# Side-chain substitutions in a nanobody directed at a GNAT family N-acetyltransferase

The starting design is a 124-residue nanobody that sits against a largely helical surface of its target, a GNAT family N-acetyltransferase. All structures and outcomes described here are model predictions, not experimental results.

Target sequence: MSDMEIRDDRAGGRLEAFAGDEVVGHIEYFVLEAPERALVPVHTIVEPEHEGKGIAGSLARELYGIAAREGVVVAPLCPYVVKWAARHPEEAPAADPELLGAAAEWLKTHPGRF

Starting nanobody: QVQLQESGGGLVQAGGSLRLSCATSTHLRNIYIMAWFRQAPGKEREFVAVLDLSDGSPDYANSVKNRFTISRDNAKNTVYLQMNSLKPEDTAVYYCAAISYFYLNGYPVAEYNWGQGTQVTVSS

A model of the two together, with the target as the first chain:
């Protein structure tokens, strides 16, 4: 059966899981530049017919992996990613409260982005 | 700011049991996740157990599955860690942690709070 592949559409702010050529789930995120550079996941979506296959968890893990490889942090505003991070503290360092506040303020000043 | 106070630690023989408590300064309905972590001397802090307070779902580190149980008492604003069949390798300082939300423009902003820890020592 086909392997799942995860691709980062940085320009679009989407981390997408593929089964073959089909997107079966994704994380929508933006990049915050200040007070420090962070990936900010906002929505996690898995297609209903693909639920229960660990896709959302794989997406969360890859997002933190990307951040680590780029030397940036993750500031999650997505409830799924927050819960996933709490269960995986070795892979998912807690975000600074100041950073989370800045991420939320960014969304307030960019209505409609998500 | 959520304040957390752990209690219930102590010295116990291997095979014994302890129940840790984490009292919170706010109603548990204002908290999204409660978790327990532990840190043994010379080791990194490690995950022990988590309770999603919205739906009551627990989860555990593999090393404590079937021996430890996380639970809550909403009337007392307290989360518990029941530790059974204790082993010397469970010796550590145990910390509770709370993740709460406040909402800004419809988006949750997580706030992390840590207790000061309680010592558990398991002798052989």
């Amino acid at each position: 059966m086909s392997d799942m592949e995860i691709r980062d559409d940085r320009a679009g702010g989407r981390l997408e899981a593929f089964a073959g050529d089909e997107v079966v789930g994704h994380i929508e995120y933006f990049v915050l530049e200040a007070p420090e550079r962070a990936l900010v996941p906002v929505h996690t979506i898995v297609e209903p017919e693909h639920e229960g296959k660990g896709i959302a968890g794989s997406l969360a893990r890859e997002l933190y992996g990307i951040a680590a490889r780029e030397g940036v942090v993750v500031a999650p505003l997505c409830p799924y990613v927050v819960k996933w991070a709490a269960r995986h503290p070795e892979e998912a360092p807690a975000a600074d409260p100041e950073l989370l506040g800045a991420a939320a303020e960014w969304l307030k000043t960019h209505p409609g982005r998500f | 700011q959520v304040q957390l106070q752990e209690s219930g630690g102590g010295l116990v023989q291997a095979g014994g049991s302890l129940r840790l408590s984490c009292a919170t300064s706010t109603h548990l309905r204002n908290i999204y996740i409660m978790a327990w972590f532990r840190q043994a001397p010379g080791k990194e802090r490690e995950f022990v157990a988590v309770l999603d307070l919205s739906d009551g779902s627990p989860d555990y580190a593999n090393s404590v599955k079937n021996r430890f149980t996380i639970s809550r008492d909403n009337a007392k604003n307290t989360v518990y860690l029941q530790m059974n069949s204790l082993k010397p390798e469970d010796t550590a300082v145990y910390y509770c942690a709370a993740i709460s939300y406040f909402y800004l423009n419809g988006y949750p902003v997580a706030e992390y709070n840590w207790g000061q820890g309680t010592q558990v020592t398991v002798s052989s």

Numbering is sequential along each chain rather than by an antibody scheme, and residues belong to the nanobody unless assigned to the target. CDR1 and CDR2 meet the target helix bearing Lys83 and Arg87, framework phenylalanines rest on target Pro89, and CDR3 spreads from target Val42 to target Lys108. Each variant is compared with the baseline, the best design up to that point, and only those scoring above it are carried forward.

## 1. Asp59 to Gln and Asn105 to Trp

This variant scores level with the starting design. In CDR2, Gln59 only grazes target Arg87, as the aspartate does, while in CDR3 the larger Trp105 finds the same partner as asparagine, target Lys108. CDR3 gains contact with target Leu77, but packing on target Lys83 diminishes, so gains and losses may cancel.

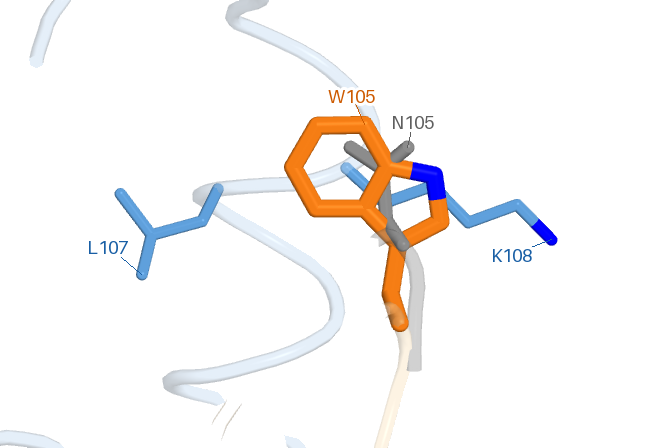
Asn105 to Trp near target Leu107 and Lys108, with the old side chain gray, the new one orange and target residues blue. In every panel, a dashed line is a polar contact in that particular model; the description keeps to bonds found in a majority of the models.

## 2. Leu104 to Met

Methionine at this CDR3 position is expected to reduce affinity. Leucine rests against target Ala104, whereas the more flexible methionine finds no lasting partner, and Pro108 also leaves target Pro79. In this pose, the branched side chain may help steady the loop.

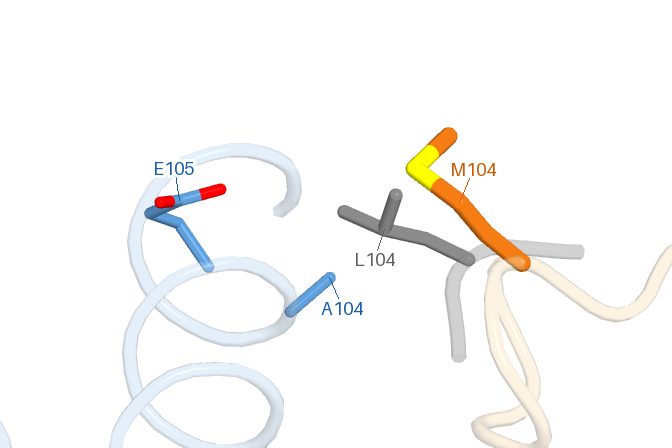
Leu104 to Met beside target Ala104 and Glu105.

## 3. Pro108 to Tyr and Tyr112 to Met

Together, these CDR3 substitutions score below the baseline. The original residues lie against target Pro79 and Ala94, respectively, but the variant cannot be placed reliably. Losing either the rigid proline or the aromatic ring could be responsible.

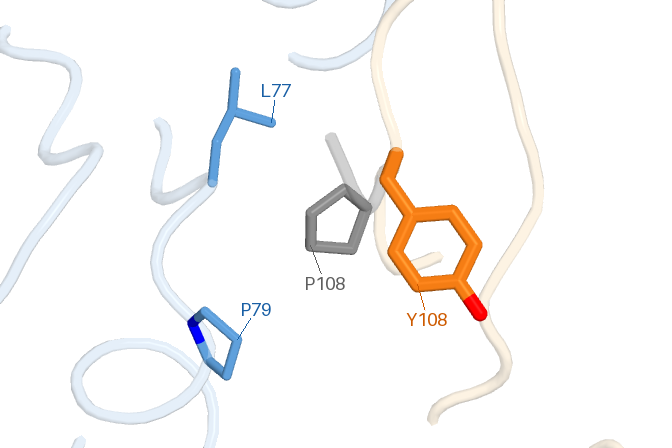
Pro108 to Tyr, overlaid on the earlier pose, with target Leu77 and Pro79.

## 4. Tyr107 to Ile

This single CDR3 substitution is expected to enhance affinity greatly and becomes the baseline. Tyrosine lies against target Val42 and Leu107; isoleucine instead meets target His43, and the nanobody shifts. Phe47, Phe102 and Leu104 gain contacts with target Ala86, Lys108 and Leu107, respectively, although Tyr32 loses its hydrogen bond to the backbone of target Pro79. The smaller side chain plausibly lets the whole loop settle better.

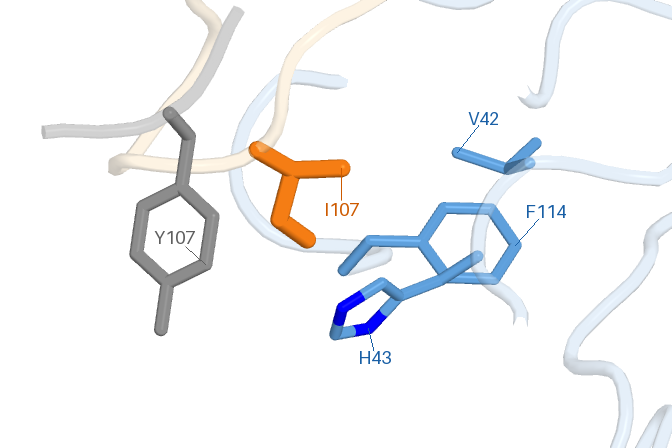
Tyr107 to Ile, with the old binder overlaid on the new pose, near target Val42, His43 and Phe114.

## 5. Ile33 to Leu and Val109 to Ile

The pair scores above the baseline and replaces it. In CDR1, Leu33 only brushes target Val82 and Lys83, whereas isoleucine packs against that lysine, but neighbouring Tyr32 recovers its hydrogen bond and rests on target Pro79 and Lys83. In CDR3, Ile109 keeps valine's partners, target Leu77 and Leu107, and its extra carbon may fill this hydrophobic patch better. Neither substitution can be credited alone.

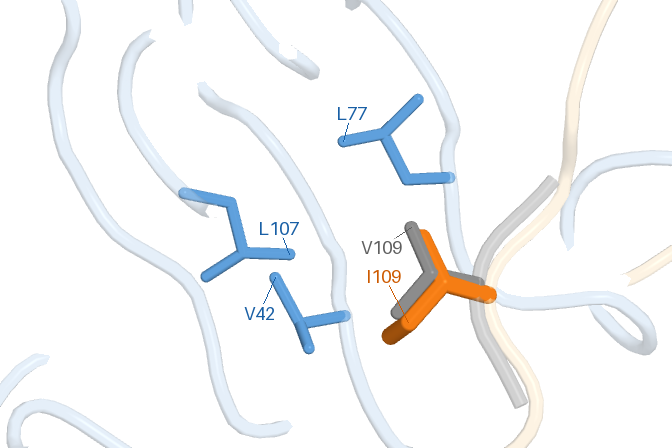
Val109 to Ile among target Val42, Leu77 and Leu107.

## 6. Leu33 to Phe and Asp59 to Ala

A reduction in affinity is expected from this combination. Phe33 presses more fully on target Val82 and Lys83, yet Tyr32 loses its hydrogen bond and its contact with that lysine. Ala59 still touches target Arg87 but cannot form aspartate's salt bridge. Crowding in CDR1, the missing charge, or both may explain the decline.

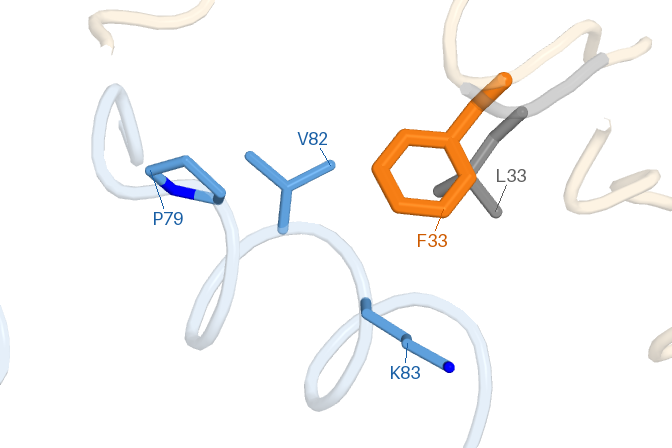
Leu33 to Phe beside target Pro79, Val82 and Lys83.

## 7. Tyr32 to Asp and Pro58 to Asn

The variant scores far below the baseline, and its position on the target is uncertain. Aspartate lacks the ring that covers target Pro79 and Lys83, and might be costly to bury there. Pro58 only skims target Arg87, but replacing it could also loosen CDR2.

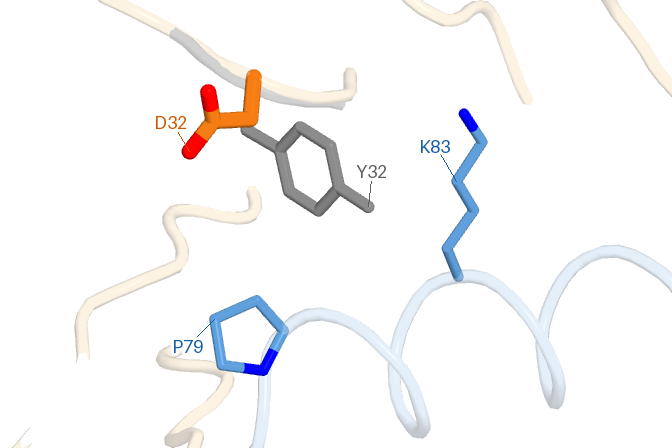
Tyr32 to Asp, overlaid on the earlier pose, with target Pro79 and Lys83.

## 8. Leu33 to Gln

Glutamine alone is expected to reduce affinity sharply. No dependable pose emerges, although the leucine it replaces makes only light contact with target Val82 and Lys83. Those contacts hardly explain the effect; a nonpolar residue may be needed here to support CDR1.

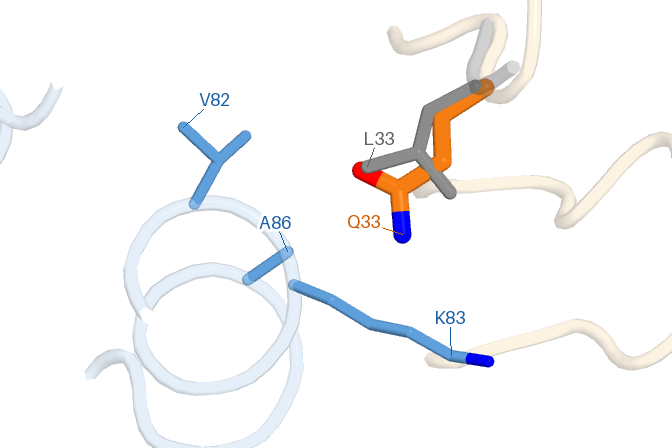
Leu33 to Gln, overlaid on the earlier pose, near target Val82, Lys83 and Ala86.

## 9. Leu104 to Met

On the present baseline, this substitution leaves expected affinity essentially unchanged. Both side chains lie against target Leu107 and Pro111. Unlike in variant 2, methionine has nonpolar partners, suggesting that its acceptability depends on the pose.

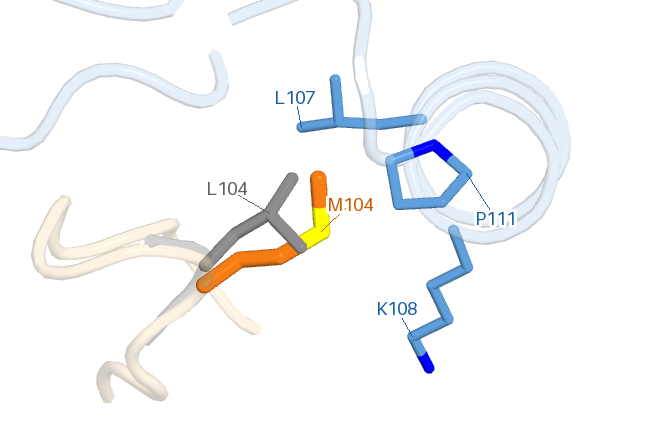
Leu104 to Met near target Leu107, Lys108 and Pro111.

## 10. Val50 to Thr and Tyr112 to Phe

These substitutions score on a par with the baseline. In CDR2, Thr50 loosens valine's contact with target Ala86, and Ser57 loses a hydrogen bond to target Arg87. Phe112 gives up tyrosine's hydrogen bond to the backbone of target Pro76, but retains target Leu100 and adds target Val82. The ring may therefore matter more than its hydroxyl.

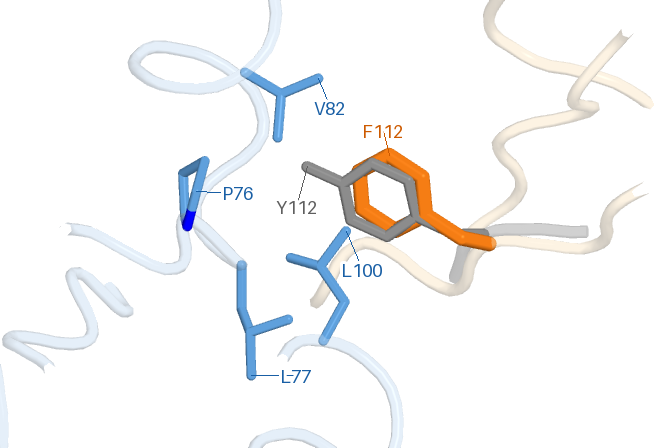
Tyr112 to Phe among target Pro76, Leu77, Val82 and Leu100.

## 11. Tyr32 to Met and Tyr112 to Asp

Expected affinity is greatly reduced by this pair. The variant has no well-defined placement and lacks rings that otherwise cover target Pro79, Lys83 and Leu100, along with their hydrogen bonds to the target backbone. A charge beside the leucine would probably be unfavourable, but the two effects cannot be separated.

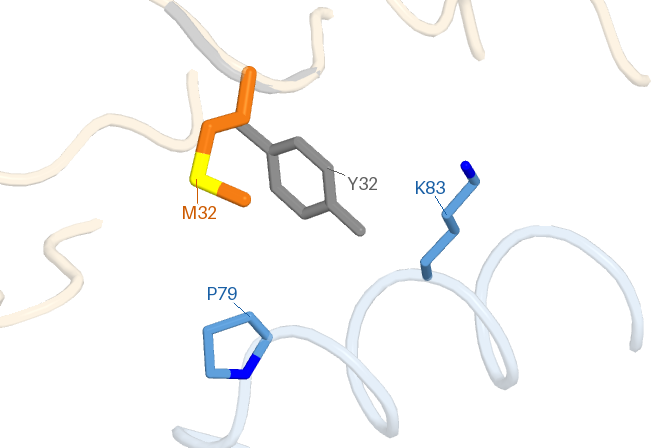
Tyr32 to Met, overlaid on the earlier pose, with target Pro79 and Lys83.

## 12. Asn30 to Ser and Tyr32 to Trp

This CDR1 variant is expected to enhance affinity and becomes the baseline. Neither residue at position 30 holds a contact with the target. Trp32 forgoes tyrosine's hydrogen bond but extends the packing from target Pro79 and Lys83 to target Val82, while Val50 and Ser57 lose contacts. The broader ring is a plausible cause, though an indirect contribution from Ser30 remains possible.

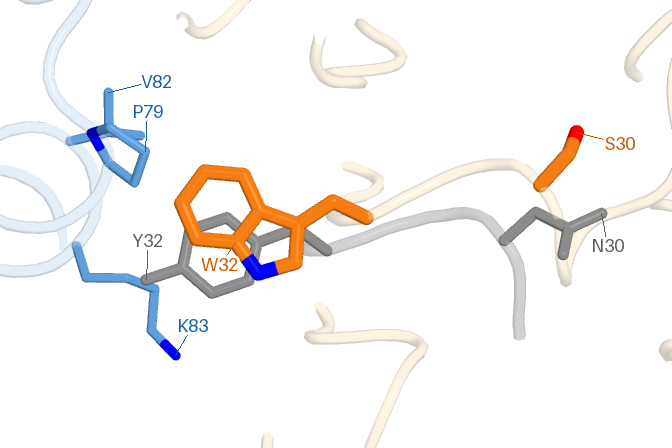
Tyr32 to Trp, accompanied by Asn30 to Ser, with target Pro79, Val82 and Lys83.

## 13. Leu33 to Ser and Asp59 to Glu

The combination scores far below the baseline and cannot be positioned with confidence. Serine removes the leucine resting on target Lys83, echoing the polar substitution in variant 8. Glutamate preserves the charge that pairs with target Arg87, although its greater length might also interfere.

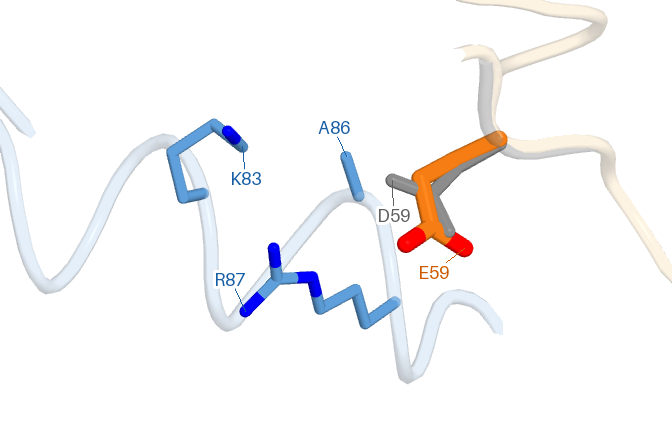
Asp59 to Glu, overlaid on the earlier pose, near target Lys83, Ala86 and Arg87.

## 14. Ile107 to Tyr and Ile109 to Val

Restoring these starting residues is expected to reduce affinity substantially. The pose changes: position 107 leaves target His43 for target Leu77, Leu100, Gly101 and Ala104, while position 109 leaves target Leu77 and Leu107 and merely brushes target Val82. Consistent with variant 4, tyrosine appears to favour a poorer arrangement despite its broad contact, though valine may contribute.

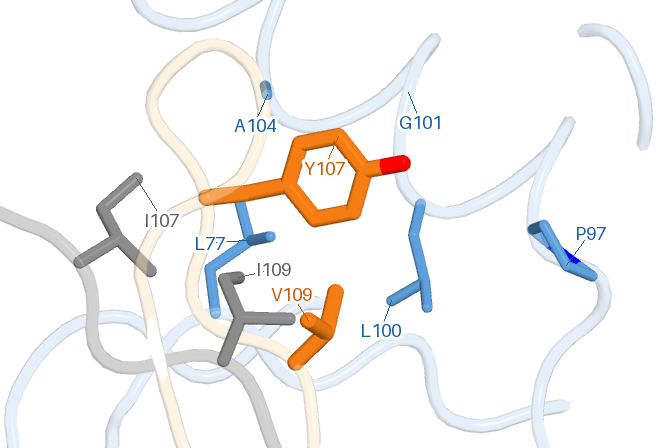
Ile107 to Tyr and Ile109 to Val, with the old binder overlaid on the new pose, near target Leu77, Leu100, Gly101 and Ala104.

## 15. Pro108 to Arg and Ile109 to Leu

No appreciable change in affinity is expected here. Arg108 only skims target Val42 and Pro79, loosening proline's contact with the latter, while Leu109 keeps both target leucines and adds target Val42. Ile107 gains packing on target Phe114 as Asn105 loses a hydrogen bond to that residue's backbone. Proline thus seems replaceable in this setting.

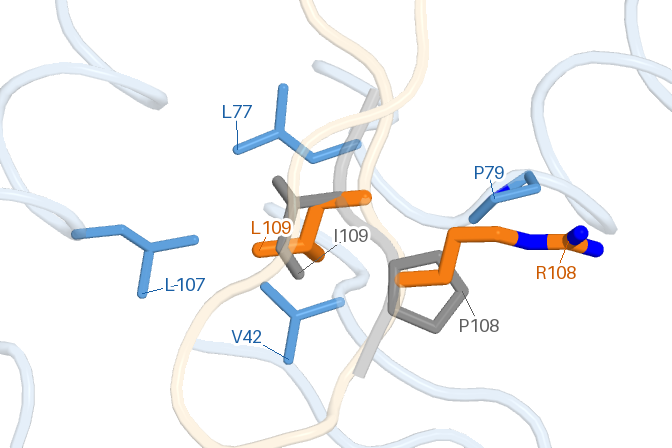
Ile109 to Leu and Pro108 to Arg, with target Val42, Leu77, Pro79 and Leu107.

## 16. Trp32 to Tyr and Ile109 to Val

With both side chains made smaller, the variant scores far below the baseline. Tyr32 retains target Pro79 but loses target Val82 and Lys83. Val109 keeps target Leu77 and Leu107, perhaps less snugly. Poorer filling at either site could contribute, although the contacts do not fully explain so large a drop.

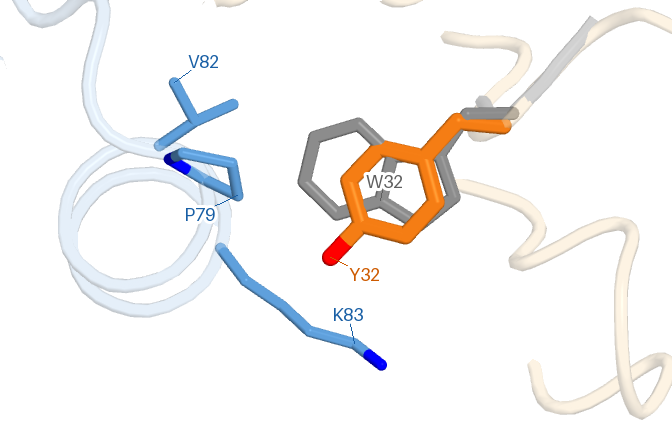
Trp32 to Tyr beside target Pro79, Val82 and Lys83.

## 17. Phe102 to Ser

Serine at this CDR3 position scores about the same as the baseline. It loses phenylalanine's contact with target Lys108, and the salt bridge from Glu111 to that lysine also disappears, as does some packing by Leu33 and Leu104. The contacts do not explain this tolerance, but it suggests that target Lys108 is a minor anchor.

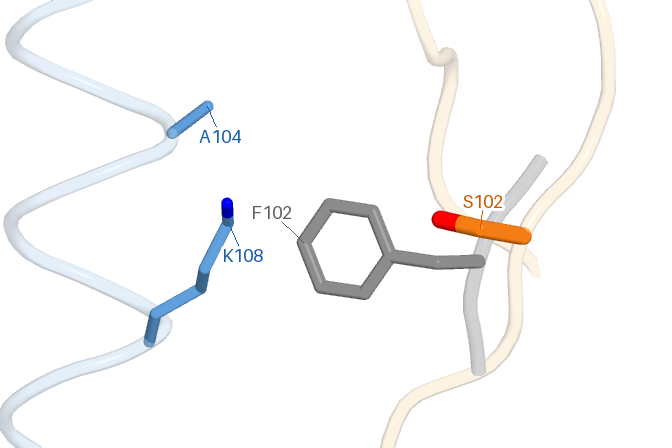
Phe102 to Ser near target Ala104 and Lys108.

## The resulting design and what the target favours

The best design is variant 12, which carries Ser30, Trp32, Leu33, Ile107 and Ile109. It scores far above the starting design, and its interface is predicted with confidence.

Final nanobody: QVQLQESGGGLVQAGGSLRLSCATSTHLRSIWLMAWFRQAPGKEREFVAVLDLSDGSPDYANSVKNRFTISRDNAKNTVYLQMNSLKPEDTAVYYCAAISYFYLNGIPIAEYNWGQGTQVTVSS

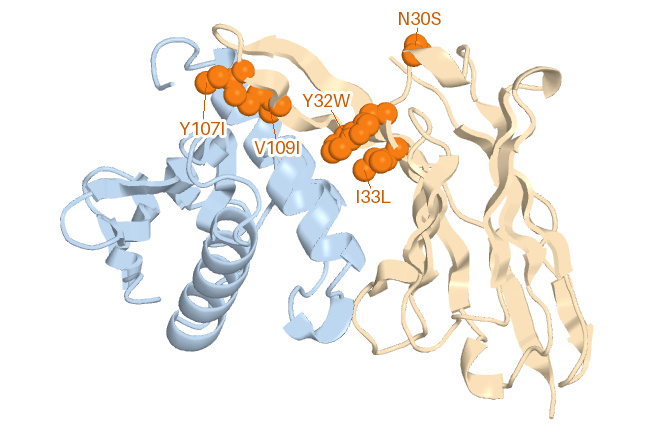
The final complex, with the target pale blue, the nanobody pale orange and side chains that differ from the start as orange spheres.

The predictions favour nonpolar packing in both CDR1 and CDR3. In CDR1, they prefer a broad aromatic residue at position 32 over target Pro79, Val82 and Lys83, supported by an aliphatic residue at 33. In CDR3, they favour isoleucine at 107 against target His43, isoleucine or leucine at 109 against target Leu77 and Leu107, and an aromatic ring at 112 on target Leu100. Asp52 and Asp59 complement target Lys83 and Arg87, although the value of these salt bridges is not isolated. Positions 102, 104 and 108 appear more permissive in the final pose.

Single substitutions argue most clearly against tyrosine at 107 and a polar glutamine at 33. Paired substitutions also caution against removing the rings at 32 and 112 or returning position 109 to valine.